# Reading a Binder Interface on CopC, One Mutation at a Time

## The arginine at the heart of the site

Near the end of the copper homeostasis periplasmic binding protein CopC, from Rhodoblastus, a strand carries an arginine that dominates this site. It is large, positively charged and exposed, so it can attract acidic partners and also offer its long side chain as a surface to rest on. A second arginine, a histidine and a lysine make the neighborhood more basic still, while a nearby loop adds a greasy methionine. The binder is a small helical protein.

The target, CopC: MQEKLRRRTLVSVLSFCAMVESASAHAHLQSANPAPDSIVATAPQEVWIAFSEAVEPSMSAIEIVGVQGPVAATGKAYVDQAAPAALIVKLAQPLPAGAYETRWRCVGKDSHAMRGSYHFEVRP

The starting binder: QESVFERFRRQLEEAFRRFEEGGLTLEGLERVWDEYWRELDANGIDEDDPRFQDLQQEVTRRLLAIVRALQ

In silico complex, binder last:
Amino acid sequence: MQEKLRRRTLVSVLSFCAMVESASAHAHLQSANPAPDSIVATAPQEVWIAFSEAVEPSMSAIEIVGVQGPVAATGKAYVDQAAPAALIVKLAQPLPAGAYETRWRCVGKDSHAMRGSYHFEVRP
Amino acid sequence: QESVFERFRRQLEEAFRRFEEGGLTLEGLERVWDEYWRELDANGIDEDDPRFQDLQQEVTRRLLAIVRALQ
């Protein structure tokens, strides 16, 4: 039904389509472990985020913050070559019980940087 | 006085110049990029601020070019 409201004006249709296409081209979070707003019983030793497209790991990051401050990682976030849309960071120690914030940023194929954050809780 | 935006632009441009001159490693340039994101958070700057969106896109394009040239 909404398609009929375009008034058959080529210029208006092209502008609308370009805006929609641009919005759908950016990398964004599709899933994560621990998942956003989840409670996990097992202390995680890594955090991963699956994005909607492959990301450049050298320009992407996952940072975990708990009540006592930033959580130490063993190194920078990376991707598995078999799954370049999955950004992974390994933690220096398993996370103790408590509330955490995952702060992430990524750079996708269109050279656009995206960022976000979500919370999870470790409750054995 | 230099605004937060002018300071960020200057620091990022200096880091790129030092990298191109051989005075900064790729790891060092990546640290400047990571610090930029933390500084945005510390200054309460909205990610939708158009002044910073343009800077971020410019810097992201330049960093990608550097990373790909080294591979």

The key arginine is the target's R115. In the starting model, the binder's D41 and E47 both form salt bridges with it, and W37 lies against it. The binder's D34 reaches the target's R105 and K76, while T60, L63, L64 and V67 on helix 3 cover the loop around the target's M59.

All of this is computed, not measured: models generated the interfaces, and scoring them gave the predicted effects on binding.

Each candidate below adds one mutation to the template, the best design so far. Try to guess each answer before reading on.

## Helix 1, the charged face of helix 2, and the loop

Start away from the contacts. V4 is on helix 1 and has no steady contact with the target. Does V4Q improve binding to the target?

No, it's predicted to be roughly neutral, so the template keeps V4. Q4 has no steady target contact either. Swapping a greasy side chain for a polar one probably matters little to the interface here.

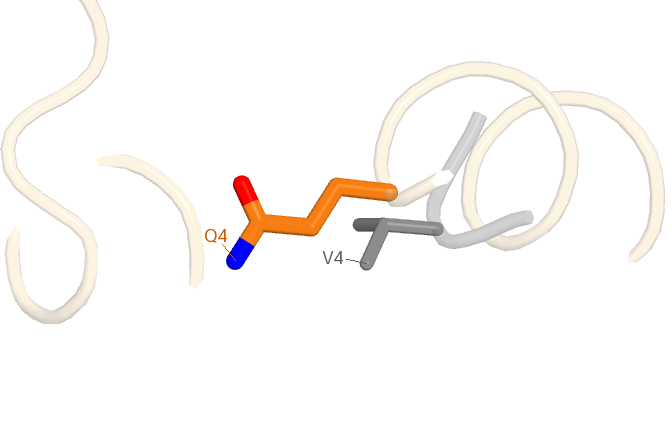
Close-up of V4Q, with the old side chain in gray and the new one in orange; target residues would be blue, but none is close enough to be drawn. The close-ups each come from a single predicted structure, whose polar contacts are dashed; the text goes by what most predictions agree on, which may be fewer bonds.

Now move to helix 2, where R38 forms a salt bridge with the target's E63. If the binder carried R38K, would its binding to the target get stronger?

No, binding is expected to stay about the same, and R38 remains in the template. The model gives no reliable placement for K38, so its contacts can't be read. Lysine does keep the positive charge, which may be why little changes.

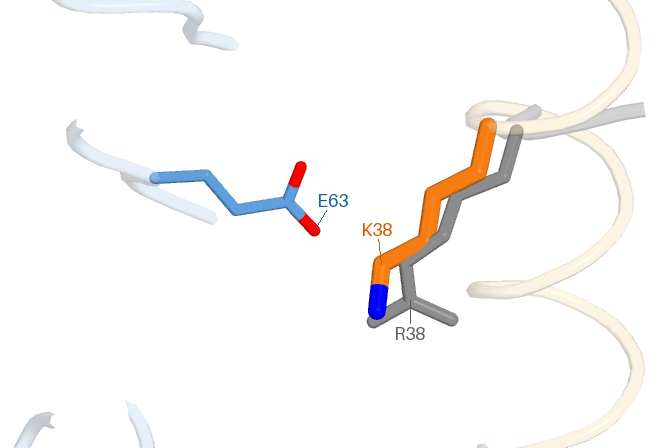
Close-up of R38K beside the target's E63.

Further along helix 2, D41 makes a salt bridge with the target's R115. Asparagine is nearly the same size but has no charge. I'm worried D41N might wreck binding. Should I be?

Yes, binding is predicted to worsen, and D41 stays. The pose for N41 is too uncertain to interpret, but losing a negative charge opposite an arginine is a likely reason.

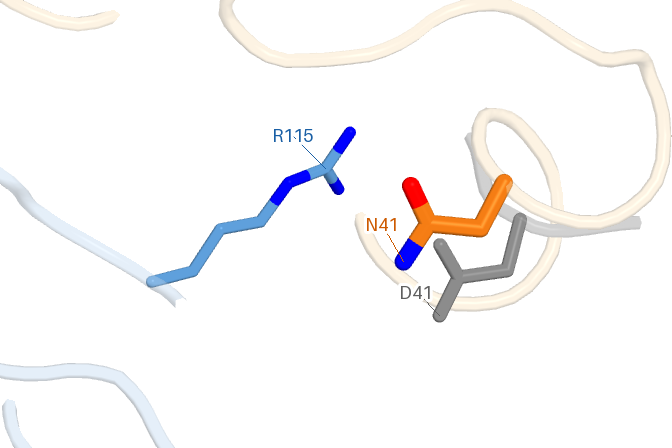
Close-up of D41N near the target's R115, with the variant laid onto the earlier design's pose.

D34, also on helix 2, bridges to the target's K76 and R105 and rests against R105. Does D34H improve binding to the target?

No, the prediction is that it makes binding worse, so the template is unchanged. H34 has no trustworthy modelled position. Histidine can't supply aspartate's negative charge to these two basic residues, which probably counts against it.

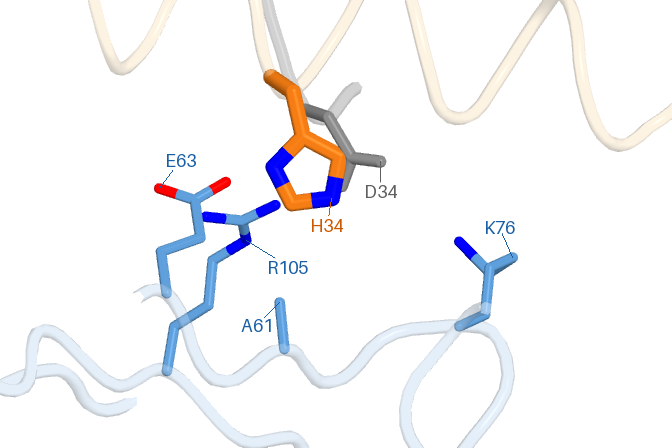
Close-up of D34H near the target's A61, E63, K76 and R105, with the variant laid onto the earlier design's pose.

E47 sits in the loop after helix 2, where it both lies against the target's R115 and forms a salt bridge with it. If the binder carried E47R, would its binding to the target get stronger?

No, it is predicted to weaken instead, and E47 is kept. Again the new side chain can't be placed with confidence. The charge is now reversed, though, and an arginine facing an arginine would be expected to repel.

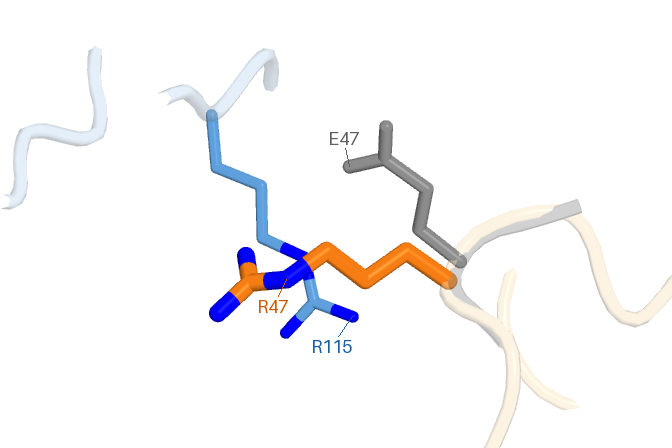
Close-up of E47R near the target's R115, with the variant laid onto the earlier design's pose.

## Helix 1 again, then helix 3

F5 is V4's neighbor on helix 1 and has no steady target contact of its own. The mutation to tyrosine adds a hydroxyl to the aromatic ring. I'm worried F5Y might wreck binding. Should I be?

No, it should enhance it, and by a large margin in the predictions. F5Y joins the template. Yet Y5 has no steady target contact either, so the contacts don't explain the gain.

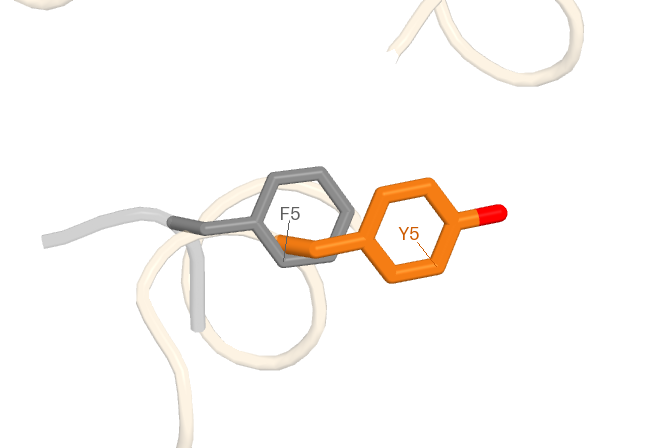
Close-up of F5Y, with no target residue close enough to be drawn.

On helix 3, T60 nestles against the target's V107 and S111. Valine has a similar size and shape but no hydroxyl. Does T60V improve binding to the target?

No, it makes predicted binding far worse, and T60 stays. V60 still rests on V107 and S111. Elsewhere, the binder's L40 gains packing on the target's R115, and R68 gains a salt bridge with E56. Against that, W33 loses its hydrogen bond to M59's backbone and its packing on A113, and E47 loses its bridge to R115. Those losses may account for the drop, though why so small a change should bring them about is unclear.

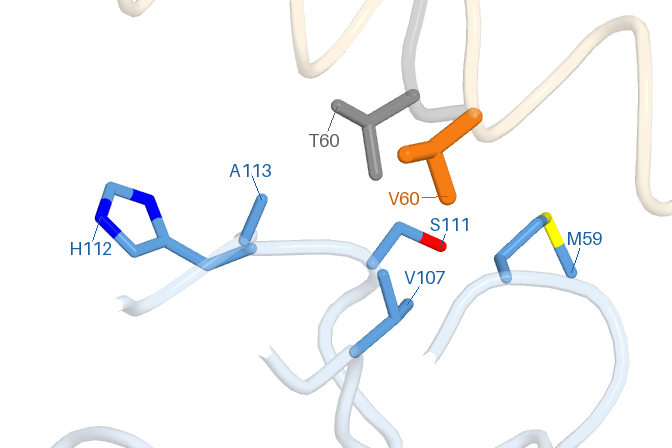
Close-up of T60V near the target's M59, V107, S111, H112 and A113.

Q56, a little earlier on helix 3, only grazes the target's A113. If the binder carried Q56R, would its binding to the target get stronger?

No, it is predicted to weaken, so Q56 is retained. R56 finds no steady target contact. The binder's Q57 now packs on the target's H112, but T60 no longer packs on S111. Adding positive charge to a binder that faces such a basic surface is a plausible handicap.

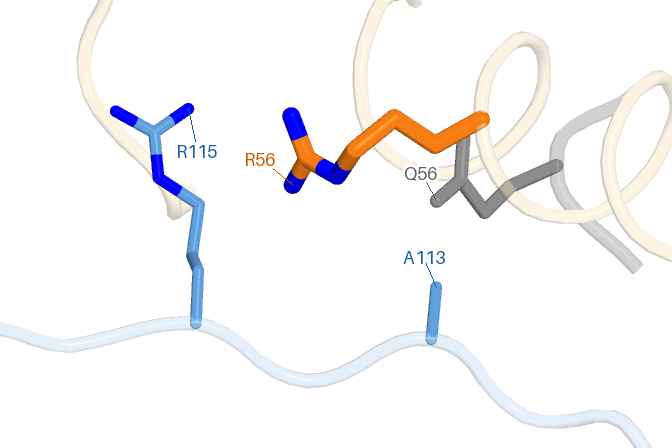
Close-up of Q56R near the target's A113 and R115.

Toward the end of helix 3, R68 lightly brushes the target's E56 and K109, one acidic and one basic. I'm worried R68E might wreck binding. Should I be?

Yes, binding is predicted to worsen, and R68 is kept. E68 has no steady contact. Q57 gains hydrogen bonds to H112, S111 and the backbone of D110, but W33 loses its hold on M59's backbone and on A113, and E47 loses its bridge to R115. Bringing a negative charge toward the target's E56 may also be unfavorable.

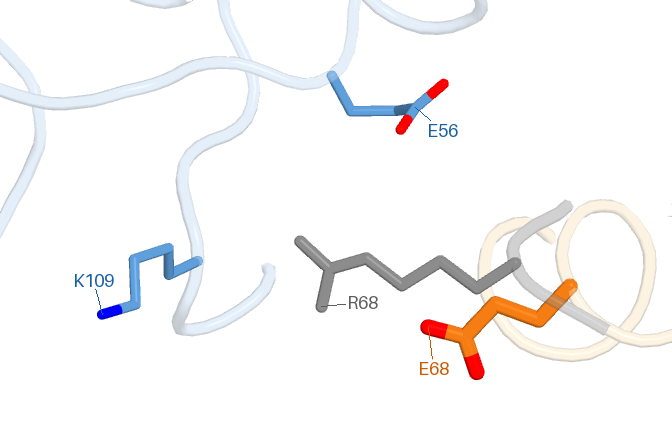
Close-up of R68E near the target's E56 and K109.

## Helix 2, around the arginines

Back to D34. In the current template it forms a salt bridge with the target's R105. Glutamate has the same charge on a longer side chain. Does D34E improve binding to the target?

No, the prediction is worse binding, so D34 remains. E34 only skims R105, and the binder's R38 also loses its bridge to the target's E63. Charge alone doesn't seem to be enough here; the length of the side chain probably matters too.

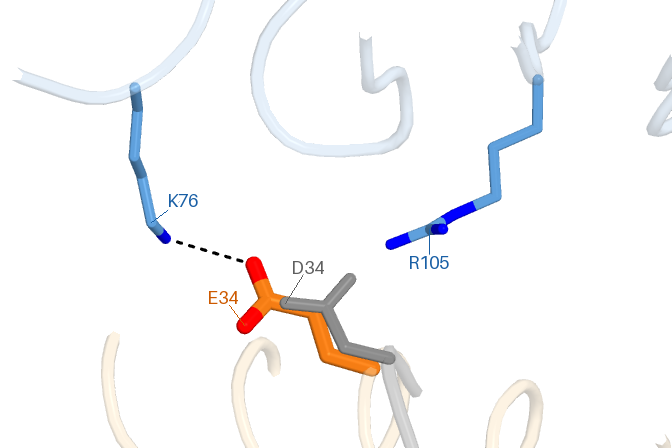
Close-up of D34E near the target's K76 and R105.

L40 is on the same helix and makes slight contact with the target's R115. Valine is a smaller greasy side chain. If the binder carried L40V, would its binding to the target get stronger?

Yes, it is predicted to get much stronger, and L40V joins F5Y in the template. V40 itself touches R115 no more than L40 did. The visible gain is at the binder's E30, which now hydrogen-bonds to the target's S58 and packs on S58 and K76. Some contacts disappear: W33 with A113, R38 with E63, and I45's backbone hydrogen bond to R115. The new E30 contacts may help, but how the smaller side chain leads to them isn't evident.

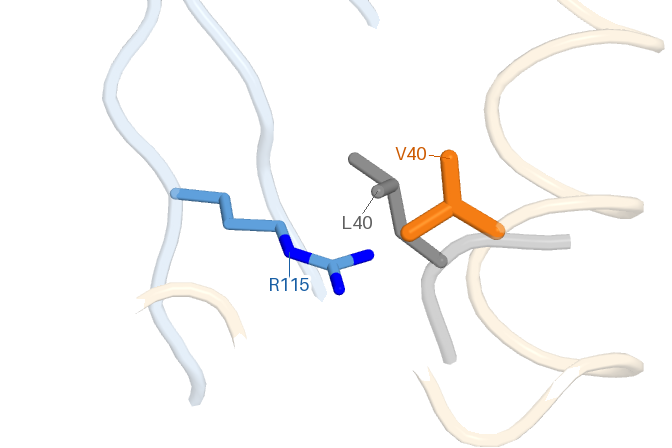
Close-up of L40V near the target's R115.

The same position can be pushed further, from valine to the small, polar serine. V40 still makes only light contact with the target's R115. I'm worried V40S might wreck binding. Should I be?

Yes, binding is predicted to become far worse, and V40 stays. This happens even though S40 forms a hydrogen bond with R115, R38 regains its bridge to E63, and Q57 contacts H112. What vanishes is E30's whole set of contacts with S58 and K76. Position 40 seems to favor a greasy side chain, and a new hydrogen bond doesn't make up for losing it.

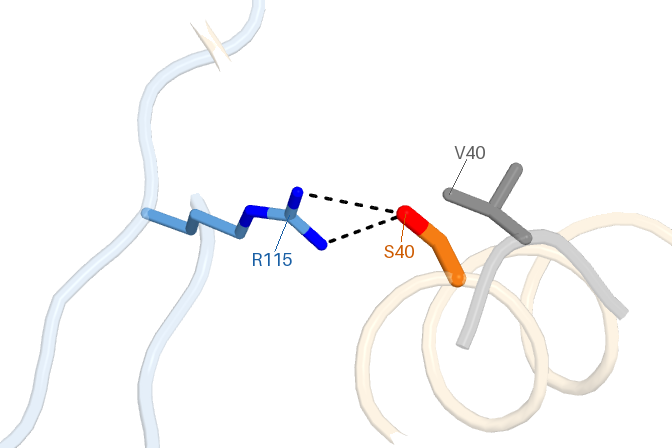
Close-up of V40S near the target's R115.

## The edges of the interface

The binder's last residue, Q71, hydrogen-bonds to the target's E56. Does Q71R improve binding to the target?

No, it's predicted to be roughly neutral, and Q71 is left in place. R71 has no steady target contact, despite its charge being opposite to E56's. Meanwhile D34 gains a bridge to K76 and E47 packs on R115, while E30 stops packing on K76 and V67 on S58. These gains and losses may simply offset one another.

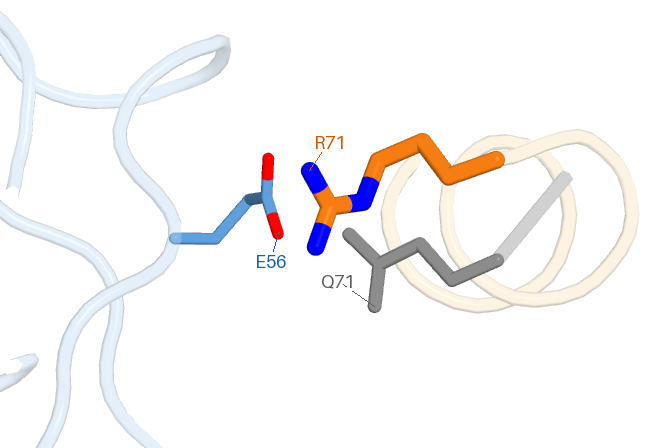
Close-up of Q71R near the target's E56.

V67, near the end of helix 3, packs on the target's E56 and S58. If the binder carried V67K, would its binding to the target get stronger?

No, it is predicted to weaken severely, so V67 is kept. On paper K67 looks busy: it hydrogen-bonds to S58's side chain and backbone, and packs on S58 and M59. I45, E47 and Q57 pick up contacts as well. But E30 loses all its contacts with S58 and K76, and a charged lysine is probably a poor replacement for a greasy valine beside M59.

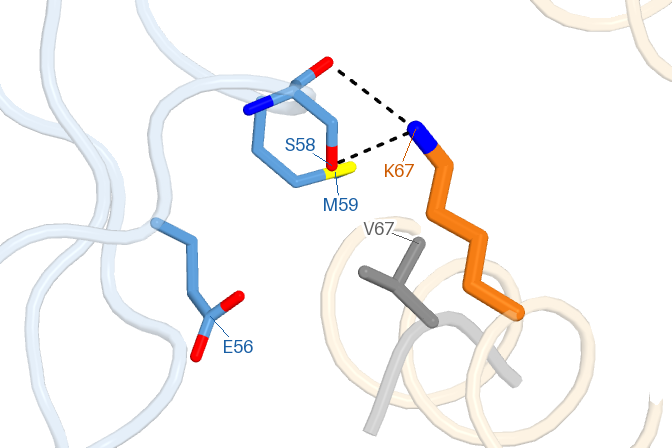
Close-up of V67K near the target's E56, S58 and M59.

E30, at the other edge on helix 2, hydrogen-bonds to the target's S58 and packs on S58 and K76. I'm worried E30R might wreck binding. Should I be?

Yes, binding is predicted to worsen, and E30 remains. R30 still reaches S58, hydrogen-bonding to its backbone, but it also puts a positive charge close to K76's. That repulsion likely outweighs the new D34 bridge to K76. V67 also shifts its packing from S58 to M59.

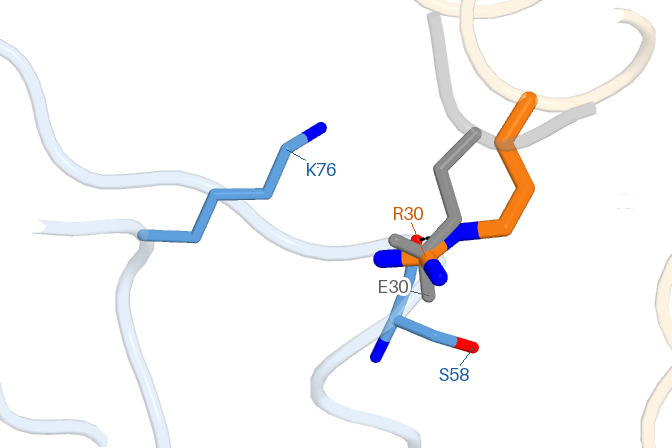
Close-up of E30R near the target's S58 and K76.

D34 comes up once more, still bridged to the target's R105. This time the replacement is a large aromatic. Does D34W improve binding to the target?

No, it is predicted to make binding worse, and D34 stays. W34 does find a surface, lying over the target's M59, S60 and A61, and the binder's D41 takes up a bridge to R105. However, E30 loses its packing on S58 and K76, and W33 its hydrogen bond to M59's backbone. Greasy contact apparently doesn't replace the acid.

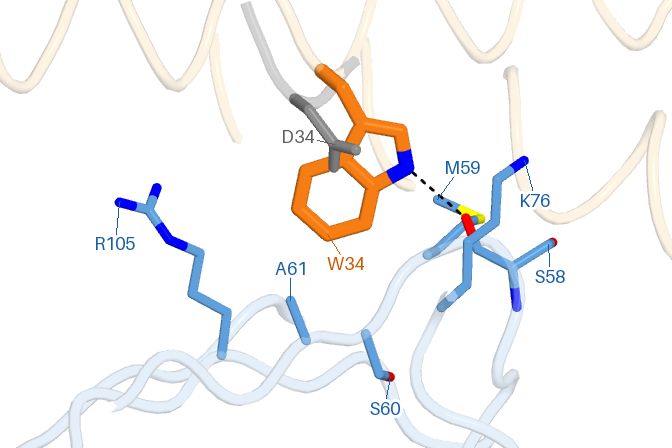
Close-up of D34W near the target's S58, M59, S60, A61, K76 and R105.

In the loop, E47 holds its salt bridge with the target's R115. Proline would bring a rigid, uncharged side chain. If the binder carried E47P, would its binding to the target get stronger?

No, it is predicted to weaken greatly, so E47 is retained. P47 has only a glancing contact with R115. D34, R38 and Q57 gain polar contacts elsewhere, but E30 and V67 lose packing. The missing negative charge opposite R115 is the simplest likely reason.

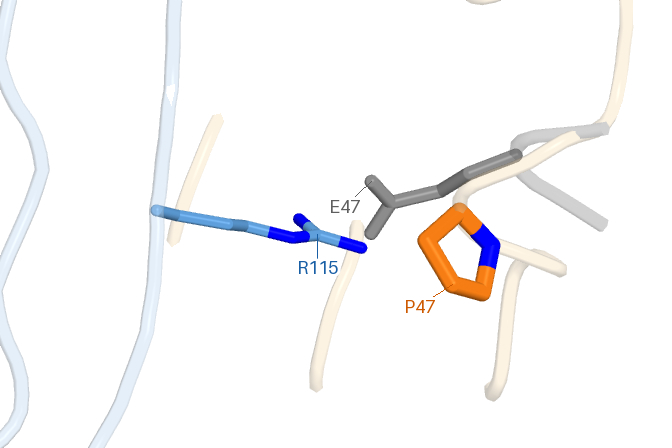
Close-up of E47P near the target's R115.

## Helix 1 and helix 3 revisited

L12 is on helix 1 and has no steady target contact. Threonine is smaller and more polar. I'm worried L12T might wreck binding. Should I be?

No, it is predicted to enhance it, by a clear but not dramatic step. L12T joins F5Y and L40V in the template. T12 doesn't touch the target steadily either. W33 gains packing on A113 and V67 on M59, while E30 loses its hydrogen bond to S58, W37 its packing on A113, and V67 its packing on S58. That mixed exchange doesn't explain the improvement.

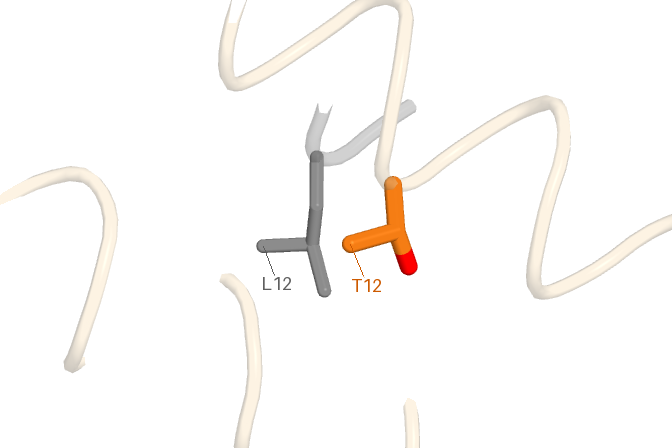
Close-up of L12T, with the old binder laid onto the new pose and no target residue close enough to be drawn.

Q56R now returns in a changed template, where Q56 again just grazes the target's A113. Does Q56R improve binding to the target?

No, this time it is predicted to make binding far worse, and Q56 stays. R56 now packs on A113, so the extra contact brings no predicted benefit. Around it, E30 loses its packing on K76, W33 its hydrogen bond to M59's backbone, and V67 its packing on M59. An added positive charge near a basic surface remains a reasonable suspect.

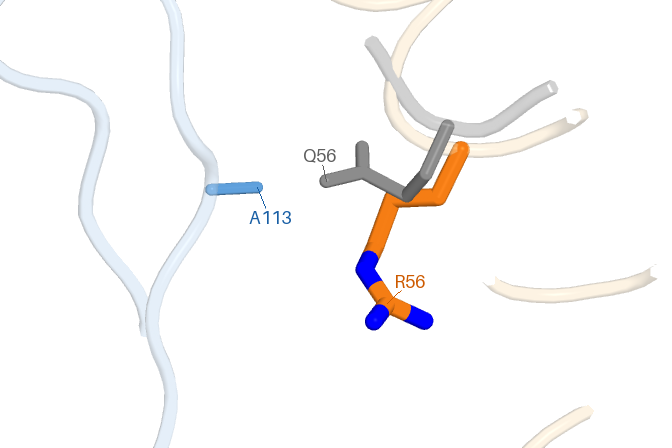
Close-up of Q56R near the target's A113.

## What this target wants from a binder

The best design carries F5Y, L40V and L12T, and is predicted to bind far better than the starting one.

The final binder: QESVYERFRRQTEEAFRRFEEGGLTLEGLERVWDEYWREVDANGIDEDDPRFQDLQQEVTRRLLAIVRALQ

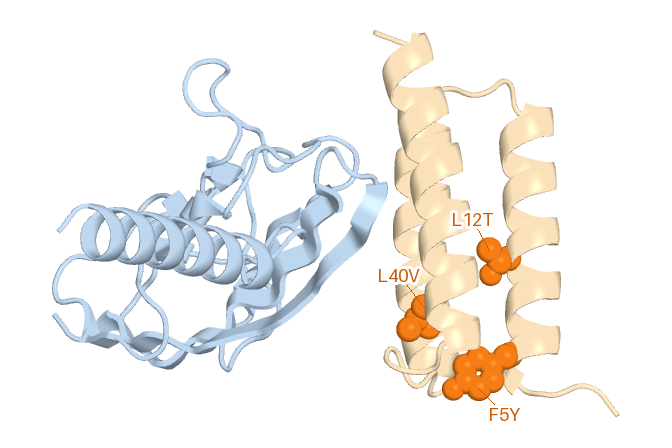
The whole final complex, with the target in pale blue, the binder in pale orange, and the side chains that differ from the start shown as orange spheres.

Above all, the predictions favor acidic side chains facing the target's basic residues. D41 and E47 answer R115, D34 answers R105, and E30 lies against K76. Every replacement tried at these positions is predicted to be worse. At position 34 even glutamate falls short, so aspartate's size seems to matter as well as its charge.

Around the target's M59 loop, the predictions favor a snug, mostly greasy surface, built in the final model from W33, L63, L64 and V67. Lysine at 67 fares badly despite its new hydrogen bonds. T60 is better left as threonine, even though valine keeps the same local contacts. Position 40, beside R115, favors valine over both leucine and serine.

Avoid adding positive charge where the binder faces basic residues: arginine is predicted to hurt at 30, 47 and, in both templates, 56. Charge isn't the whole story, though, since swapping R68 for glutamate is also unfavorable. R38K and Q71R, at the edges, look neutral.

Finally, look beyond the contacts. Y5 and T12 are favored without steadily touching the target, and the models don't show why. A new contact is no guarantee either: several candidates gain one and are still predicted to bind worse. Judge a mutation by what happens across the whole interface, and treat each of these lessons as a prediction awaiting experiment.